User: The target is a helix-turn-helix transcriptional regulator from Mycobacteriales.

Target sequence: MSPADEPKHALNATLATFGARLRARRIELGLSQEAAAVRCGVHSSYFARAERGQRSSRIETVMRLADGLDTTPGDLLNGLPFDT

Starting antibody Fv, numbered sequentially along each chain: VH: EVQLVESGGGLVKPGGSLKLSCAASGFTVSKYHMSWVRQTPEKRLELVAHIVKNNGNTYYPDTVKGRFTISRDNAKNTLYLQMSSLKSEDTAMYYCTRESDTTPAMEYWGQGTTLTVSS VL: DIVMTQSHKFMSTSVGDRVSITCKASQDIDIYLAWYQQRPGQSPKLLIYSASIRHTGVPDRFTGSGSGTDFTFTISSVQAEDLAVYYCQQYHSVLFTFGGGTKLEIK

Predicted complex (target, then binder):
């Protein structure tokens, strides 16, 4: 991913895209970041950083995020960009 | 059809305890965000307890924290509010509430059950 | 705690009039606000969510507007059955809070 295409605070394209999916789903549900974090069982600062692509979530955390946002781990993960 | 029926209200002396029940039908209690909301004699509405669907995390305002406990029993499909160290300020109509399928707003309310805390 | 203020506890109106009820939040709550109607002897009933979206089955004479800290609920042509107490409620926080209510009286 080129620097011009990447958000300033995101760690990489994978996490930037994952975070954008979190944000889009949260907005679809009509939730603040604080309310979404409560539903996911994570700290609000974690949720905010994950939305900005600044947190690489563990598998169990992805499961909690999907459950709290009334979606599936597949919807959050399928087709994420990955550069090795 | 979604229905919520509260019960267990009554007259209690200060310092006493009481457990309220909310029998739910038409949905599974663990699969929805649910709350207890009270209405004081002055008609003010106040959250007293909230429970998150699935994970079961609970939240309380400072006015009742440490005295009230929300819980649920999936086998009975029932939400509970255990109240202890009751004060006259706890006198109210207590409603069981559930959020809608698609929005965080409280779409469903029971008829309420009355708690009176008096000497 | 986010304090919700409805400055008017009572409002008098006549059938057919336009009436607006205000609600102010002590901090920015974006659009995470609902309006409820409570008729005498009944439980509260959801009317508006996300500040401006009518709940299913709510007549179009009921509208909501605002964002941030200042919110307005409007009945465009009051009907006799609109005699009730109206509450705003923020859900920006899991510890949601309500305004003190505004009782609408019909002259």

All structures and binding effects here are predictions from computer-generated interfaces, not measurements.

Statement: H:Val52Lys, H:Asn55Gly and L:Tyr91Lys together would impair recognition of the target. True?

Reply: True, predicted recognition is severely impaired. In the starting design, heavy-chain H:Val52 rests against the target's Arg39, H:Asn55 hydrogen-bonds to that arginine's backbone, and light-chain L:Tyr91 grazes Gly30 and Ala35 (unprefixed residues are the target's). The mutant has no reliable pose; lysine beside arginine may cause repulsion.

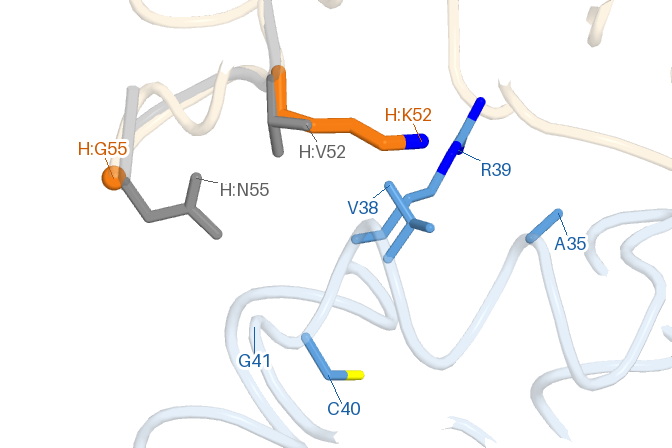
H:Asn55Gly and H:Val52Lys overlaid on the earlier pose near Val38 and Arg39, with old side chains gray, new ones orange and target residues blue. Each close-up shows one of several predicted models, with close polar atoms joined by dashes; the text goes by what most predictions agree on, which may be fewer bonds.

User: Say whether H:Val52Met with H:Lys53Tyr and L:Tyr91Met raises binding.

Reply: It doesn't; it lowers predicted binding sharply. H:Lys53 forms a salt bridge with Asp70, which neutral tyrosine cannot replace. The mutant's placement is uncertain, so the cause is too.

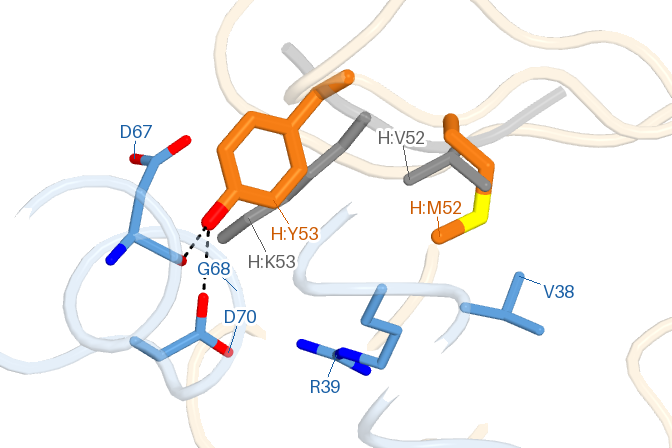
H:Val52Met and H:Lys53Tyr with Arg39, Asp67 and Asp70.

User: Can I order H:Val52Leu with L:Tyr91Phe without worrying about losing binding?

Reply: No, binding is expected to drop steeply, and no convincing complex emerges. Both mutations are conservative, but leucine may fit poorly where valine meets Arg39, or the tyrosine's hydroxyl may matter despite its marginal contact.

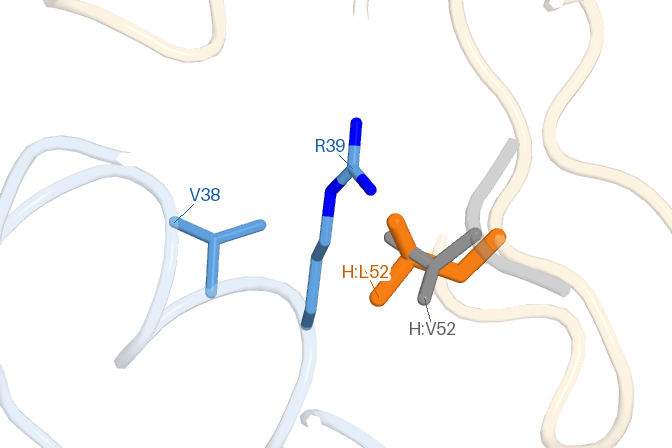
H:Val52Leu with Val38 and Arg39.

User: How is the thermodynamic favourability of binding affected by H:Val52Ala, H:Lys53Arg and H:Glu99Asp?

Reply: It goes far down in the prediction, with no dependable pose. Charges are preserved, but altered reach could strain the salt bridges from H:Lys53 to Asp70 and H:Glu99 to Arg39. Alanine also offers Arg39 less surface.

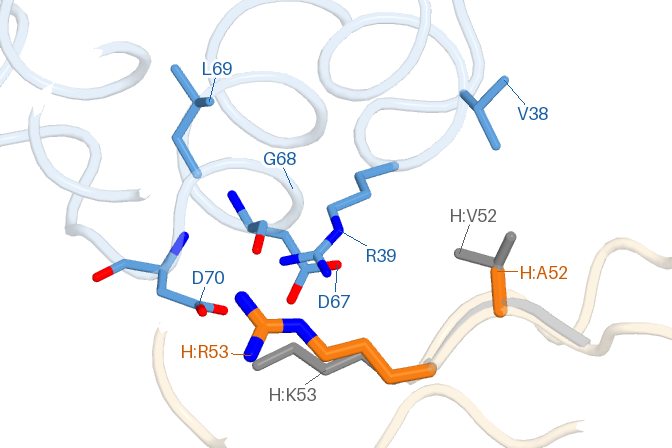
H:Lys53Arg and H:Val52Ala overlaid on the earlier pose near Arg39 and Asp70.

User: Indicate whether H:Tyr59Phe with L:Tyr32Phe and L:Ser93Gly raises, lowers, or preserves binding.

Reply: It lowers modelled binding greatly, leaving the pose unresolved. Originally, H:Tyr59 leans on Val38, L:Tyr32 covers Gly30 to Ser32 and hydrogen-bonds to the Leu31 backbone, and L:Ser93 hydrogen-bonds to Glu34. Each mutation removes a hydroxyl, so lost hydrogen bonding is a plausible cause.

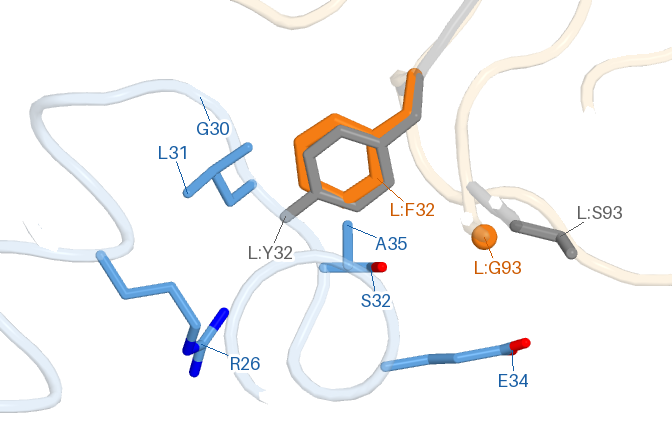
L:Tyr32Phe and L:Ser93Gly overlaid on the earlier pose near Leu31, Ser32 and Glu34.

User: Weaker or stronger: the binder with H:His33Glu and L:Val94Thr?

Reply: Stronger, by prediction, and this mutant becomes the incumbent. H:Glu33, in CDR-H1, loses histidine's hydrogen bond to Arg39 but still lies against it, while L:Thr94 keeps valine's contact with Val38. Extra negative charge near the arginine may help, although no new salt bridge appears.

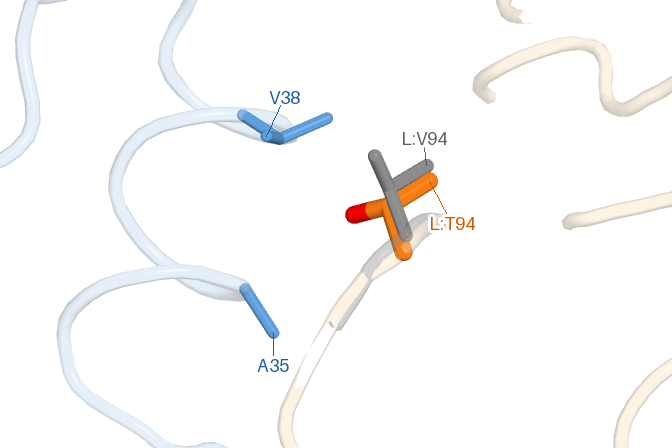
L:Val94Thr with Ala35 and Val38.

User: Statement: H:Lys53Met with H:Thr102Ala would impair recognition. True?

Reply: True, predicted recognition falls far below the incumbent's, without a trustworthy pose. Methionine removes a positive charge near Arg39 but also forfeits the Asp70 salt bridge. H:Thr102 only brushes Glu28 and Leu29, making the lysine's loss the likelier cause.

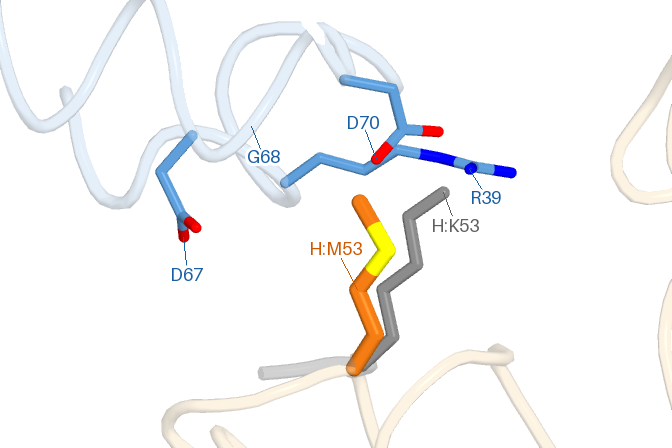
H:Lys53Met overlaid on the earlier pose near Arg39 and Asp70.

User: Say whether H:Val52Lys with H:Tyr59Val and L:Ser93Phe raises binding.

Reply: It doesn't; computed binding falls heavily, and the pose is unreliable. Lysine again replaces the valine beside Arg39, the side chain facing Val38 shrinks, and a bulky ring replaces a serine that now only skims Glu34. Any could contribute.

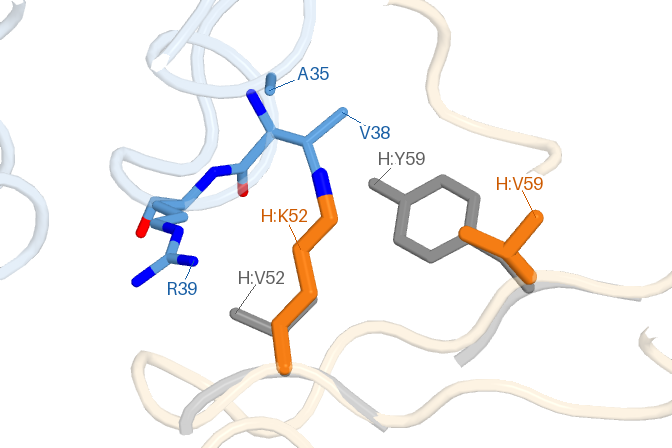
H:Val52Lys and H:Tyr59Val overlaid on the earlier pose near Val38 and Arg39.

User: Can I order H:Glu33Asn, H:Asn54Leu and H:Tyr59Leu together without worrying about losing binding?

Reply: No, a large drop is predicted, with no settled pose. Leucine's side chain cannot reproduce the hydrogen bond from H:Asn54 to Asp67, and H:Asn33 removes an acid beside Arg39. Those losses may matter more than the swap facing Val38.

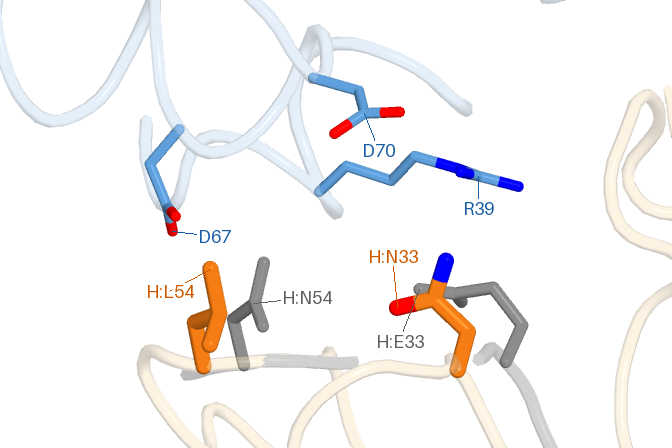
H:Asn54Leu and H:Glu33Asn with Arg39, Asp67 and Asp70.

User: How is the favourability of binding affected by H:Glu33Tyr with L:His92Tyr?

Reply: It goes down greatly in the model. H:Tyr33 still contacts Arg39, and L:Tyr92 keeps its backbone hydrogen bond to Ser32 while also reaching Glu34. However, H:Asn55 loses its hydrogen bond to the Arg39 backbone. That loss and the missing acid may outweigh the added contact.

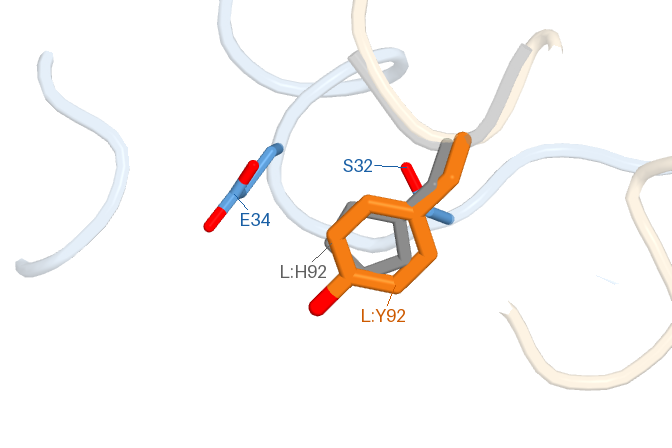
L:His92Tyr with Ser32 and Glu34.

User: Indicate whether H:Glu99Asp with H:Thr103Leu raises, lowers, or preserves binding.

Reply: It lowers predicted binding. In CDR-H3, the aspartate retains the Arg39 salt bridge, while leucine loses threonine's faint contact with Leu29. The shorter acid may bridge less comfortably, but the contacts leave the decline largely unexplained.

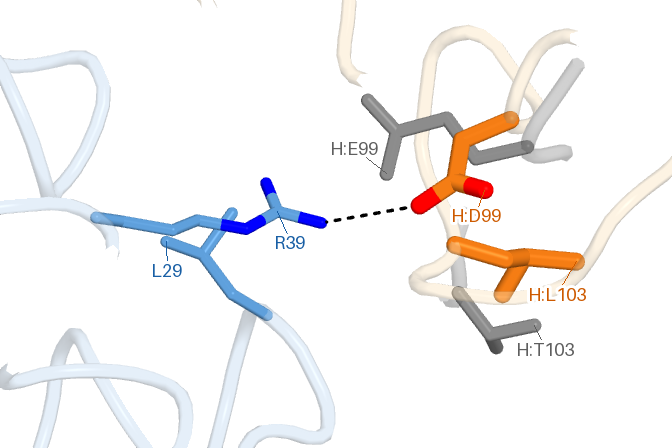
H:Glu99Asp and H:Thr103Leu with Leu29 and Arg39.

User: Weaker or stronger: the binder with H:Asn55His, H:Ala105Leu and L:Thr94Val?

Reply: Stronger in the prediction, so this is the new incumbent. H:His55 keeps the hydrogen bond to the Arg39 backbone, adds another to the Val38 backbone and rests on Gly41, which may explain the gain. The restored L:Val94 still meets Val38. H:105 has no stable target contact before or after, and H:Pro104 loses contact with Gly30.

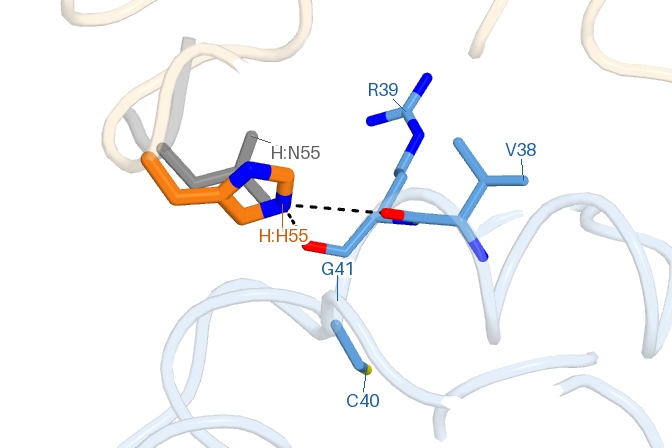
H:Asn55His with Val38, Arg39 and Gly41.

User: Statement: H:Tyr59Leu, H:Thr103Ser and L:Val94Ala together would impair recognition. True?

Reply: Not true; predicted recognition improves, and all three mutations join the incumbent. H:Leu59 and L:Ala94 both still touch Val38, perhaps fitting around it more easily than their larger predecessors. H:103 stays without a lasting contact, and H:His55 loses its bond to the Val38 backbone, so the contacts don't clearly explain the gain.

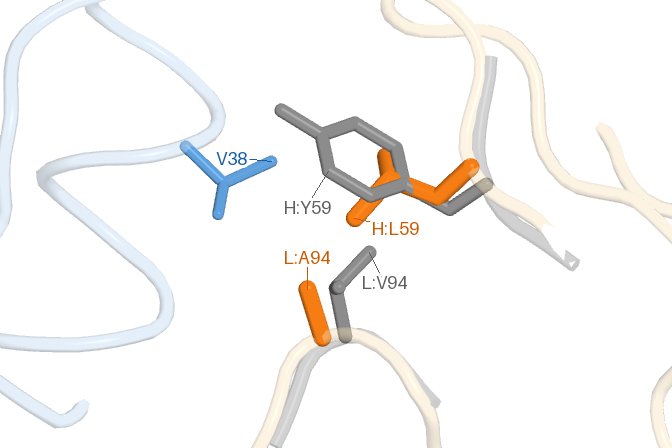
L:Val94Ala and H:Tyr59Leu with Val38.

User: Say whether H:Val52Leu with H:Asn54His and H:Leu59Thr raises binding.

Reply: It doesn't; predicted binding drops far, with no credible pose. These mutations alter the CDR-H2 residues touching Arg39, Asp67 and Val38, respectively. Histidine can hydrogen-bond, but perhaps not with asparagine's geometry.

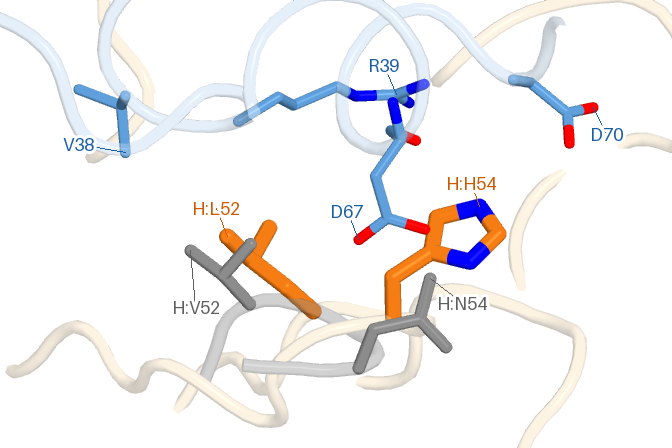
H:Val52Leu and H:Asn54His with Arg39 and Asp67.

User: Can I order H:Leu59Lys, H:Glu99Asp and L:Ser93Val together without worrying about losing binding?

Reply: No, modelled binding falls steeply and the pose becomes uncertain. The mutant puts a charge by hydrophobic Val38, shortens the acid paired with Arg39 and removes a hydroxyl near Glu34. Each is a possible liability.

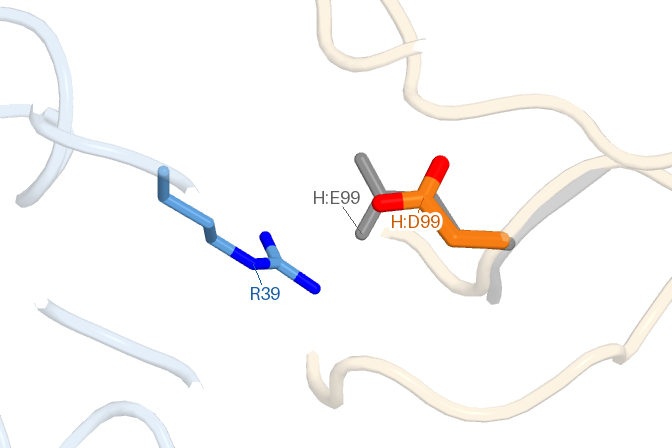
H:Glu99Asp overlaid on the earlier pose near Arg39.

User: How is the favourability of binding affected by H:His55Glu, H:Leu59Val and L:Ala94Met?

Reply: It is predicted to go far down. H:Glu55 loses the Arg39 backbone bond, H:Val59 hardly reaches Val38, and H:Asn54 no longer nestles against Asp67. The gains apparently cannot compensate: L:Met94 touches Ala35 as well as Val38, H:Glu33 forms a salt bridge with Arg39, and H:Asn57 hydrogen-bonds to the Val38 backbone.

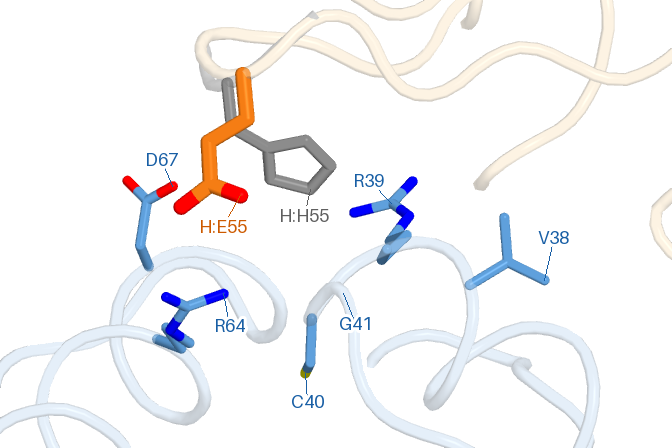
H:His55Glu with Arg39, Gly41 and Asp67.

User: Indicate whether H:Glu99Arg with L:Leu33Val and L:His92Tyr raises, lowers, or preserves binding.

Reply: It lowers computed binding greatly. The H:99 salt bridge gives way to a positive charge beside Arg39, the probable cause, even though H:Glu33 now bridges to that arginine. L:Tyr92 preserves the Ser32 contacts, and L:33 makes no consistent target contact either way.

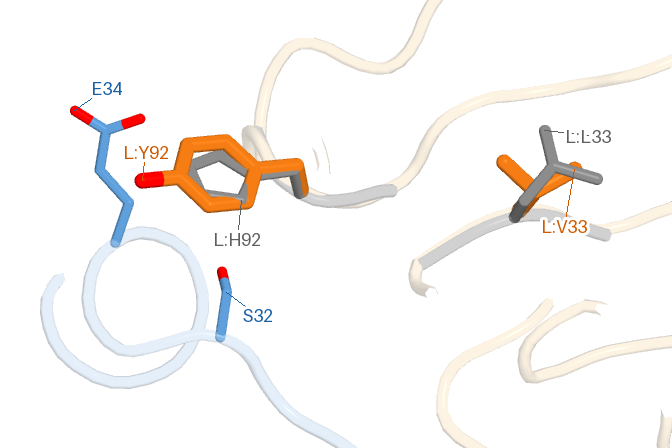
L:His92Tyr and L:Leu33Val with Ser32 and Glu34.

User: Which design is best overall, and what does this target want?

Reply: The incumbent carrying H:His33Glu, H:Asn55His, H:Tyr59Leu, H:Thr103Ser, H:Ala105Leu and L:Val94Ala has a confidently modelled interface and far better predicted binding than the start.

Final sequences: VH: EVQLVESGGGLVKPGGSLKLSCAASGFTVSKYEMSWVRQTPEKRLELVAHIVKNHGNTLYPDTVKGRFTISRDNAKNTLYLQMSSLKSEDTAMYYCTRESDTSPLMEYWGQGTTLTVSS VL: DIVMTQSHKFMSTSVGDRVSITCKASQDIDIYLAWYQQRPGQSPKLLIYSASIRHTGVPDRFTGSGSGTDFTFTISSVQAEDLAVYYCQQYHSALFTFGGGTKLEIK

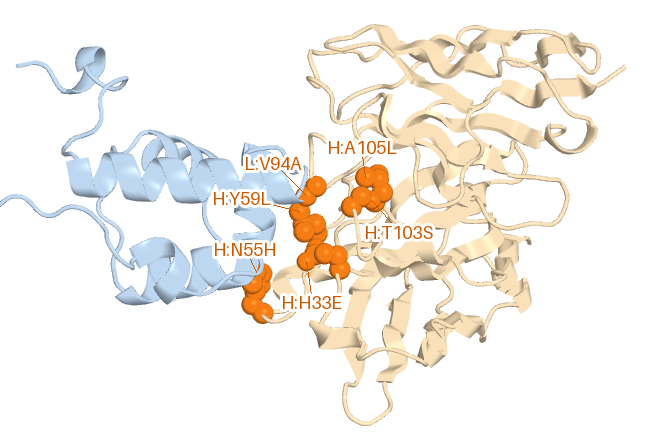
The final complex, with the target pale blue, the binder pale orange and side chains differing from the start as orange spheres.

Mutations always come in groups, so individual preferences are inferences. The predictions favor surrounding helical Arg39 with glutamates at H:99 and H:33, valine at H:52, and histidine at H:55 to hydrogen-bond to its backbone. Neighbouring Val38 suits modest nonpolar partners, leucine at H:59 and alanine at L:94.

On one flank, the predictions favor H:Lys53 for its salt bridge to Asp70 and H:Asn54 for its hydrogen bond to Asp67. On the other, they favor L:Tyr32, L:His92 and H:Pro104 against the loop spanning Gly30 to Ser32.

They disfavor added positive charge beside Arg39, shortening H:Glu99, replacing H:Val52 even conservatively, and giving up established polar contacts for extra bulk.